Researcher: The target is a cold-shock protein from Pandoraea sputorum.

Target sequence: MPRGTVKSFDKVKGFGYITPEGGDSAAQGIYVNASAIAPPSPEPRELTEGQTVFYQIVKDPRGHVQAAYVRVVESV

Starting antibody Fv, numbered sequentially along each chain: VH: EVQLVESGGGLVQPGRSLRLSCTTSGFTFSSSSMSWFRQAPGKGLEWVGFISTKEYGGTAEYAAFVKGRFTISRDDSRSIAYLQMTSLKPEDTAVYYCSRLSPGSPESDYWGQGTLVTVSS VL: DILMTQTPLSLSVTPGQPASISCKSSQSLLREFLPTKLYWYLQKPGQSPQLLIYEVSKRASGVPERFSGSGSGTDFTLKIRRVEAEDVGVYYCMQALEAPITFGQGTKVEIK

Folding the sequences together gives this model.
Amino acid sequence: MPRGTVKSFDKVKGFGYITPEGGDSAAQGIYVNASAIAPPSPEPRELTEGQTVFYQIVKDPRGHVQAAYVRVVESV
Amino acid sequence: EVQLVESGGGLVQPGRSLRLSCTTSGFTFSSSSMSWFRQAPGKGLEWVGFISTKEYGGTAEYAAFVKGRFTISRDDSRSIAYLQMTSLKPEDTAVYYCSRLSPGSPESDYWGQGTLVTVSS
Amino acid sequence: DILMTQTPLSLSVTPGQPASISCKSSQSLLREFLPTKLYWYLQKPGQSPQLLIYEVSKRASGVPERFSGSGSGTDFTLKIRRVEAEDVGVYYCMQALEAPITFGQGTKVEIK
């Protein structure tokens, strides 16, 4: 399961970007919508910059790549 | 400023070939998937296909009506997408649009002005 | 393929009055942990299509607040609160959940 770090998340608009593990933090990253955040998650569904997440990549017929089934990694 | 300009349309006979070009500027073409749509005169919009970026394989997908007759390609060094059409039929008569559908939010699409392809004896 | 059906196919609207357009998909567009890939476009006379609404209800950049989208699953609606002369054209819904991308038949909106 791909792992990454939340680069940004706009809590008002409900979207943000994930930097893949080993990826360039200067790049835009992978689009993530609040609806992609999987349970268990607090309400409202949102992410915070710097969180570590697991996610899956989904590609749509517009050629748009986005994160799905996003889970925040618990500290261990 | 983002620009997409389709070219290469015109009148062709059935069974012939035609290549459309989509010349782009104002965005990072190599990081963008590119789509082709068409609209027959007086009719609605129809998806033709798209081509992905090299990062995701540089592969194309097509609508079923294409049946292997069309090929979508890209030239990242020139920022041009192509639609190669072969075995053209009268029902392929349409305005052909290229587009870069929005890569993120806030969403904003970019579409060219279209180029008319007329397939007639 | 996911079929998209729009009603009505034509609207004549007095300026300043509301308009409402229905779009129904042949299968649910809801996918767990994905935004719903339902879009609305306007094609003004002689122009290329322009995006109005993305992901059911989000207005694209520069789109006036009089446009709103709603719905879920298979049933979606575009509303224009007060139609203006510049709103004339053909409105299309589009799904981009699965290839092939499919559009509704279009709804022609004109001023009477």

All structures and binding effects here are predictions from modelled interfaces, not measurements.

What happens with VH L101Y, VH G104A and VL P35L together?

Modeller: This mutant is predicted to be helpful and becomes the parent. VH Y101 still rests against target R62 and adds a hydrogen bond from its backbone to target H64. The methyl of VH A104 reaches target F15, where glycine only grazed nearby residues, and VL 35 shifts from target N33 to S35. The VH P103 backbone also bonds to target Y31. These gains seem to outweigh losses such as VL K37's links to target D60 and Q66, but no single substitution can be credited.

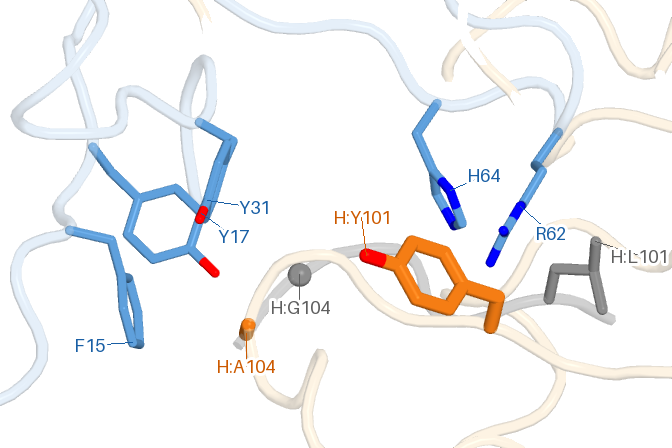
VH G104A and L101Y, with old side chains gray, new ones orange, and target F15, Y17, Y31, R62 and H64 blue. Throughout, dashed lines are the polar contacts of just the one model drawn; the text goes by what most predictions agree on, which may be fewer bonds.

Researcher: What about VH S33N, VH P103T and VL A96I on that parent?

Modeller: Together they are predicted to be harmful. VH N33 gains a hydrogen bond to the target R62 backbone, but VH T103 loses the backbone bond to target Y31. VL I96, like alanine, only skims the target. The lost bond may matter, though the effects cannot be separated.

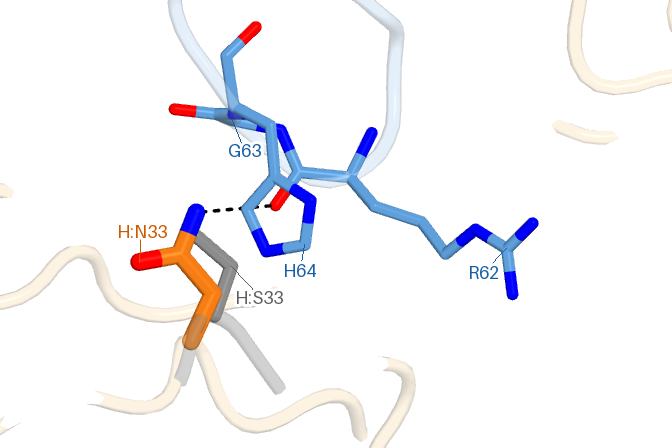
VH S33N beside target R62, G63 and H64.

Researcher: And VH P103E with VL L34Y and L97I?

Modeller: The set is predicted to be harmless but no improvement, so the parent stays. VH E103 keeps the bond to target Y31 while placing negative charge near target D60. That repulsion may offset VL Y34's new contact with target Q66 and VL K37's restored salt bridge to D60. VL 97 remains peripheral.

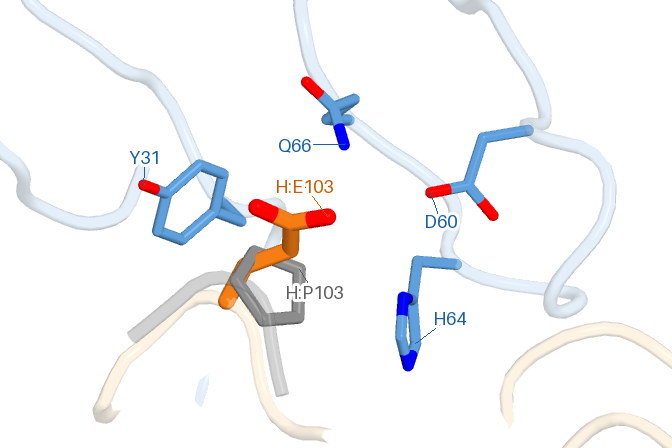
VH P103E with target Y31, D60, H64 and Q66.

Researcher: How does VL F33Y fare?

Modeller: It is predicted to be neutral and is not kept. Either ring lies against target A36, A38, P39 and Y69, and the added hydroxyl finds no new partner.

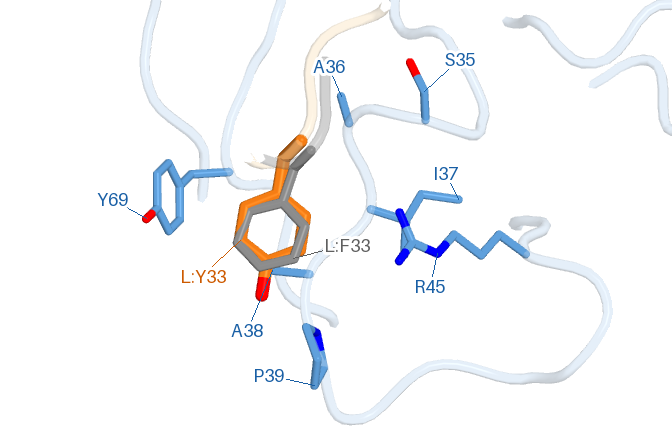
VL F33Y among target A36, A38, P39 and Y69.

Researcher: What does VL A96Q do?

Modeller: This substitution is predicted to be helpful, and it joins the parent. Alanine hardly reaches target R62, whereas glutamine's longer amide side chain hydrogen-bonds to it from CDR-L3. That arginine also gains packing from VH F37, a hydrogen bond from VH S99 and a salt bridge with VH D109. Glutamine probably helps seat it between the chains, among partners suited to its positive charge.

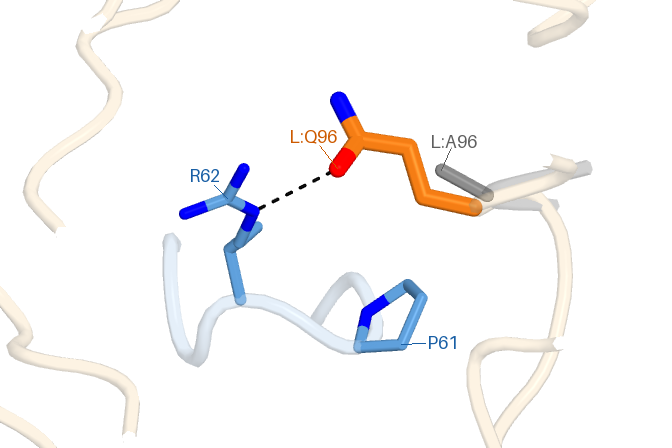
VL A96Q beside target P61 and R62.

Researcher: And nearby VL E98L?

Modeller: The prediction is that it is harmless, with no gain, so glutamate stays. Both side chains merely brush target P61, which may be why removing the charge matters little.

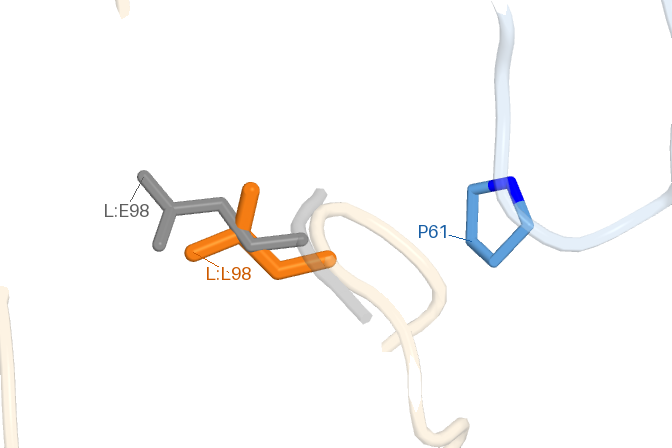
VL E98L near target P61.

Researcher: What about VH A104W in CDR-H3?

Modeller: That is predicted to be very harmful. Alanine sits against target F15, while tryptophan only grazes target F15, Y17 and Q28. A hydrogen bond between VH T59 and target K59 also disappears. The indole seems too large to settle where the methyl fits.

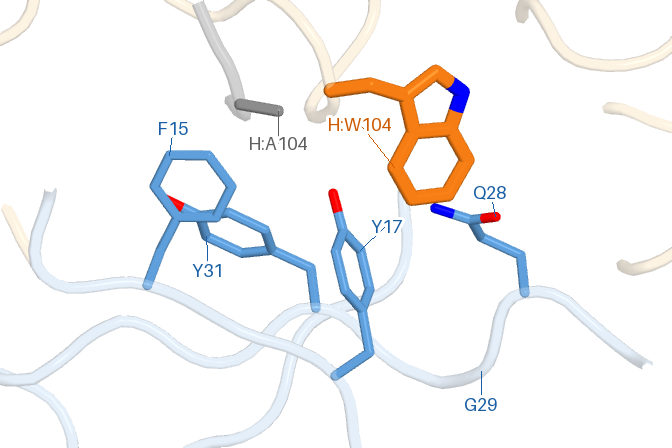
VH A104W with target F15, Y17, Q28, G29 and Y31.

Researcher: And VH A104P?

Modeller: Proline is predicted to be harmful too, though less so. It retains contact with target F15 and adds Y31, but neighbouring VH P103 loses its backbone bond to that tyrosine. Consecutive prolines may restrict the loop in a way that extra packing cannot repay.

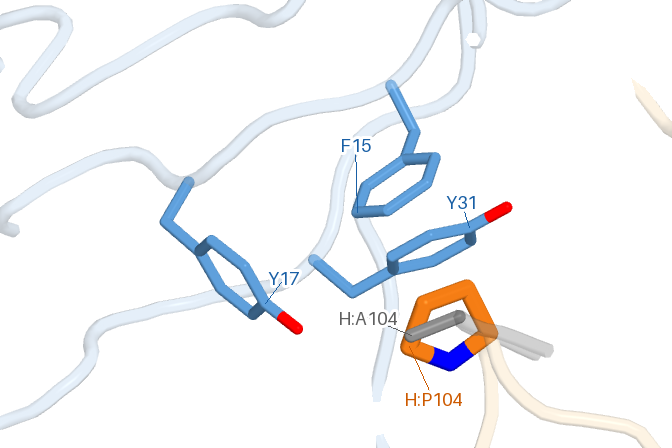
VH A104P with target F15, Y17 and Y31.

Researcher: What comes of VH Y101R?

Modeller: The mutant is predicted to be strongly harmful. Tyrosine lies against target R62, and its backbone bonds to target H64. With arginine there is no reliable pose, so repulsion from R62 is only a plausible guess.

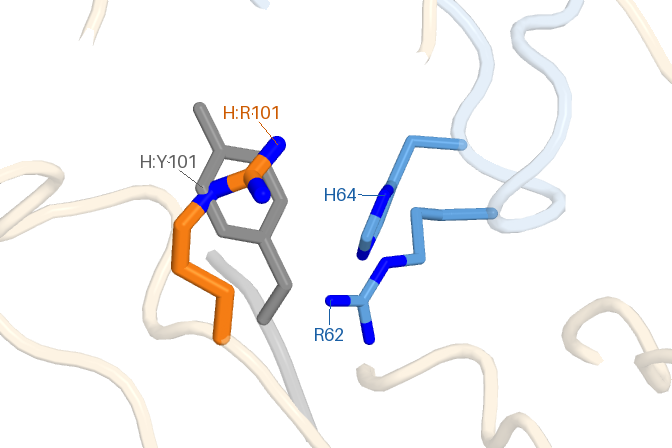
VH Y101R laid onto the parent's pose, with target R62 and H64.

Researcher: How about VH S33R, S35L and Y56L together?

Modeller: This combination is predicted to be very harmful. In the parent, VH S33 bonds to the target G63 backbone, VH S35 lies at the edge of target R62, and VH Y56 covers target V65. Enlarging the serines could crowd this target loop, but the mutant's placement is too uncertain to show contacts, and no one substitution can be blamed.

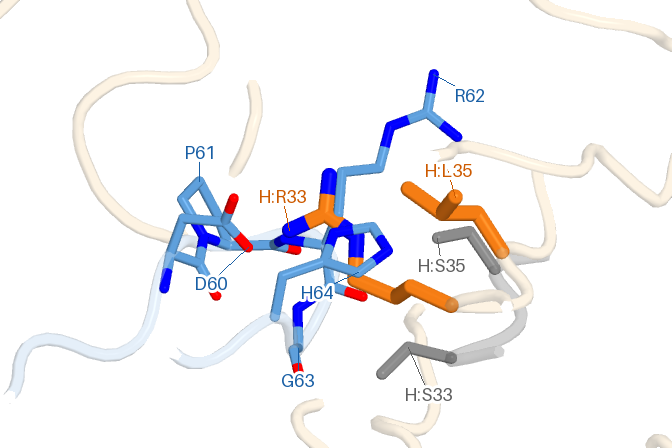
VH S33R and S35L laid onto the parent's pose, with target D60 through H64.

Researcher: What does VH P103R do alone?

Modeller: It is predicted to be harmful. Arginine still contacts target Y31 and H64 and adds a hydrogen bond to the target V65 backbone, but its own backbone no longer bonds to Y31. VH S33 also switches its bond from target G63 to R62. The new bonds apparently fail to compensate for those displaced.

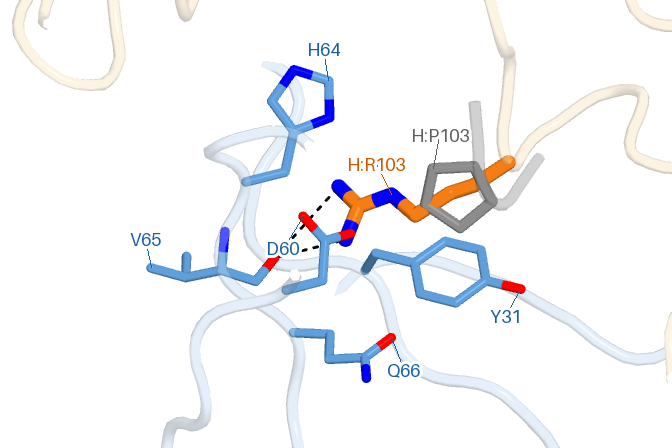
VH P103R with target Y31, D60, H64, V65 and Q66.

Researcher: And VH Y101I?

Modeller: Isoleucine is predicted to be severely harmful. Contact with target R62 survives, but the backbone bond to target H64 does not. A beta-branched side chain may shift the backbone, and it lacks a flat aromatic face to offer an arginine.

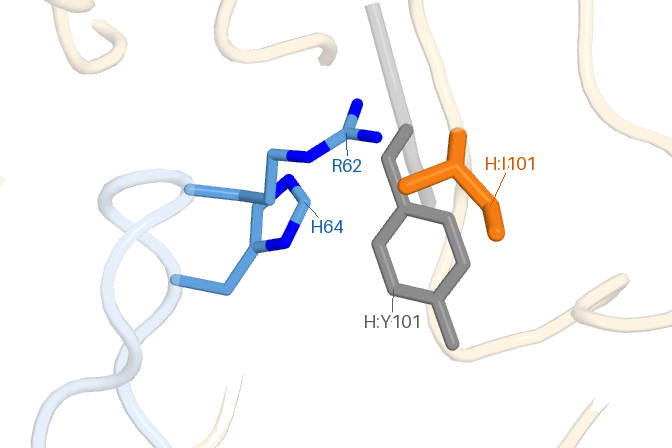
VH Y101I beside target R62 and H64.

Researcher: On the other chain, what about VL I101W?

Modeller: A very harmful effect is predicted. Isoleucine fits against target P61 and R62, while the tryptophan mutant cannot be placed with confidence. Crowding is a reasonable inference, but there are no contacts to confirm it.

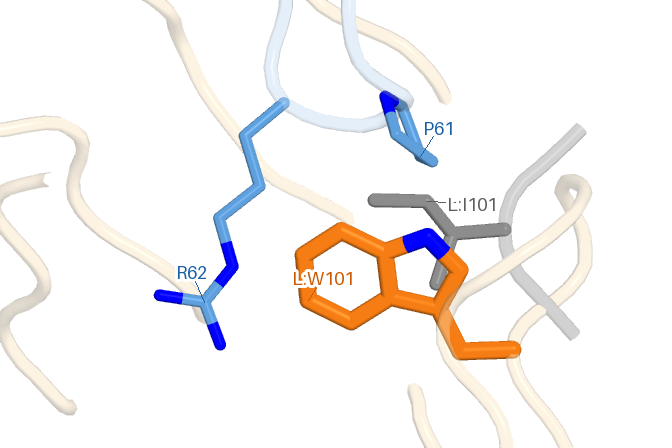
VL I101W laid onto the parent's pose, with target P61 and R62.

Researcher: How does VL F33Y fare now that the parent carries VL Q96?

Modeller: Again it is predicted to be harmless without helping, and phenylalanine stays. Contacts with target A36, A38, P39 and Y69 are unchanged, suggesting that the ring does the work.

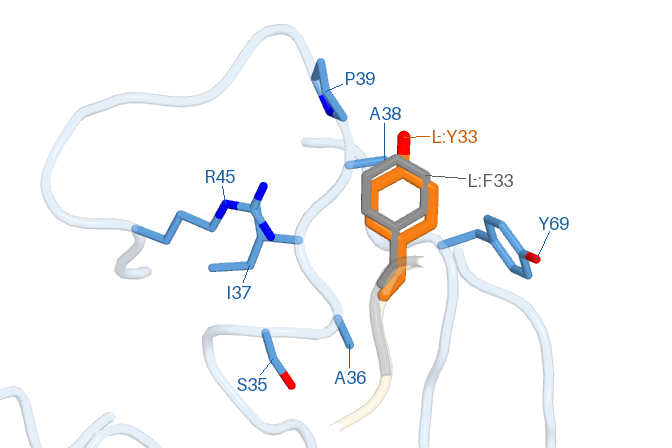
VL F33Y with target S35 through P39, R45 and Y69.

Researcher: What about VH P103S, VH A104D and VL Q96A?

Modeller: The trio is predicted to be harmful. VH S103 loses the bond to target Y31 and the packing against H64. VH D104 leaves target F15 for Y17 and a hydrogen bond to Q28. VL A96 touches target R62 without bonding to it, and VH F37 and S99 lose their hold on it. Any of these changes could contribute.

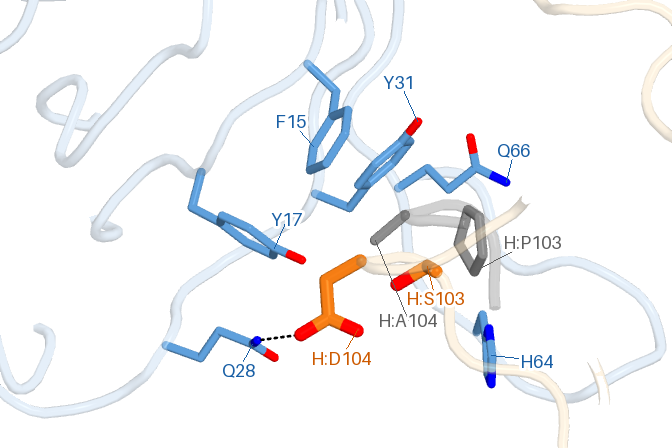
VH A104D and P103S with target F15, Y17, Q28, Y31, H64 and Q66.

Researcher: And VH P103V, VH D109E and VL Q96A?

Modeller: This mutant is also predicted to be harmful. VH V103 preserves proline's contacts, and VH E109 keeps the salt bridge to target R62. However, that arginine loses hydrogen bonds from VL 96 and VH S99, and packing from VH F37 and VL I101. This fits the glutamine's earlier benefit, although the other substitutions may share the cost.

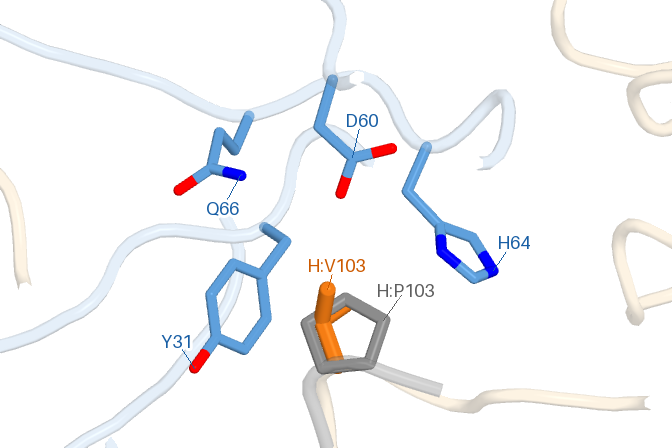
VH P103V with target Y31, D60, H64 and Q66.

Researcher: What does VH P103L do?

Modeller: Leucine is predicted to be helpful and is carried forward. It keeps the backbone bond to target Y31 and the packing against Y31 and H64, then extends to target Q66. The broader nonpolar contact seems to outweigh VH F50 and T59 losing their grip on target K59.

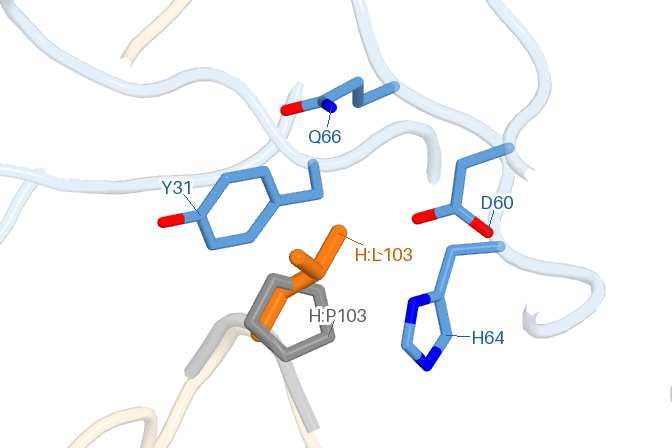
VH P103L with target Y31, D60, H64 and Q66.

Researcher: Which design is best overall?

Modeller: The one carrying VH L101Y, P103L and G104A with VL P35L and A96Q. It is predicted to bind far better than the start, with moderate confidence in its modelled interface.

Its sequence: VH: EVQLVESGGGLVQPGRSLRLSCTTSGFTFSSSSMSWFRQAPGKGLEWVGFISTKEYGGTAEYAAFVKGRFTISRDDSRSIAYLQMTSLKPEDTAVYYCSRYSLASPESDYWGQGTLVTVSS VL: DILMTQTPLSLSVTPGQPASISCKSSQSLLREFLLTKLYWYLQKPGQSPQLLIYEVSKRASGVPERFSGSGSGTDFTLKIRRVEAEDVGVYYCMQQLEAPITFGQGTKVEIK

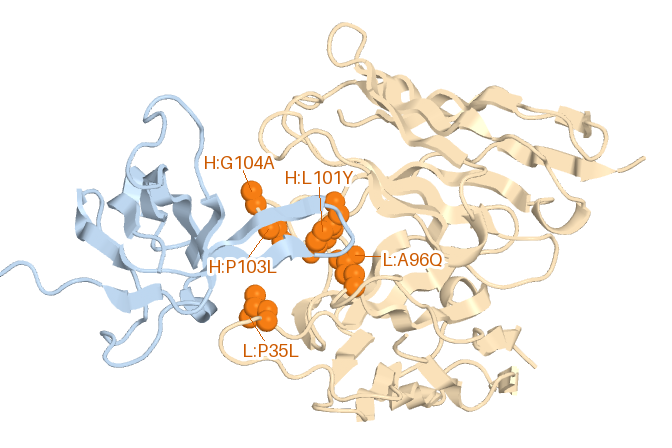
The whole final complex, with the target pale blue, the binder pale orange and side chains that differ from the start as orange spheres.

Researcher: What does this target want from a binder?

Modeller: The predictions favor surrounding target R62 with polar partners at VL Q96, VH S99 and VH D109, and with packing from VH F37, F50 and Y101 and VL I101. In CDR-H3, they favor tyrosine at VH 101, leucine at VH 103 and a small alanine at VH 104 against target F15, with the backbone bonds to target H64 and Y31 intact. Around this core, VH S33 bonds to target G63, VH Y56 covers target V65, and either phenylalanine or tyrosine at VL 33 suits the patch around target P39 and Y69.

They disfavor tryptophan at VH 104 or VL 101, proline at VH 104, arginine at VH 101 or 103, and isoleucine at VH 101. Larger residues at VH 33 and 35 are suspect, though seen only in combinations. Extra contact is predicted to pay best when the CDR-H3 backbone bonds and the network around target R62 survive.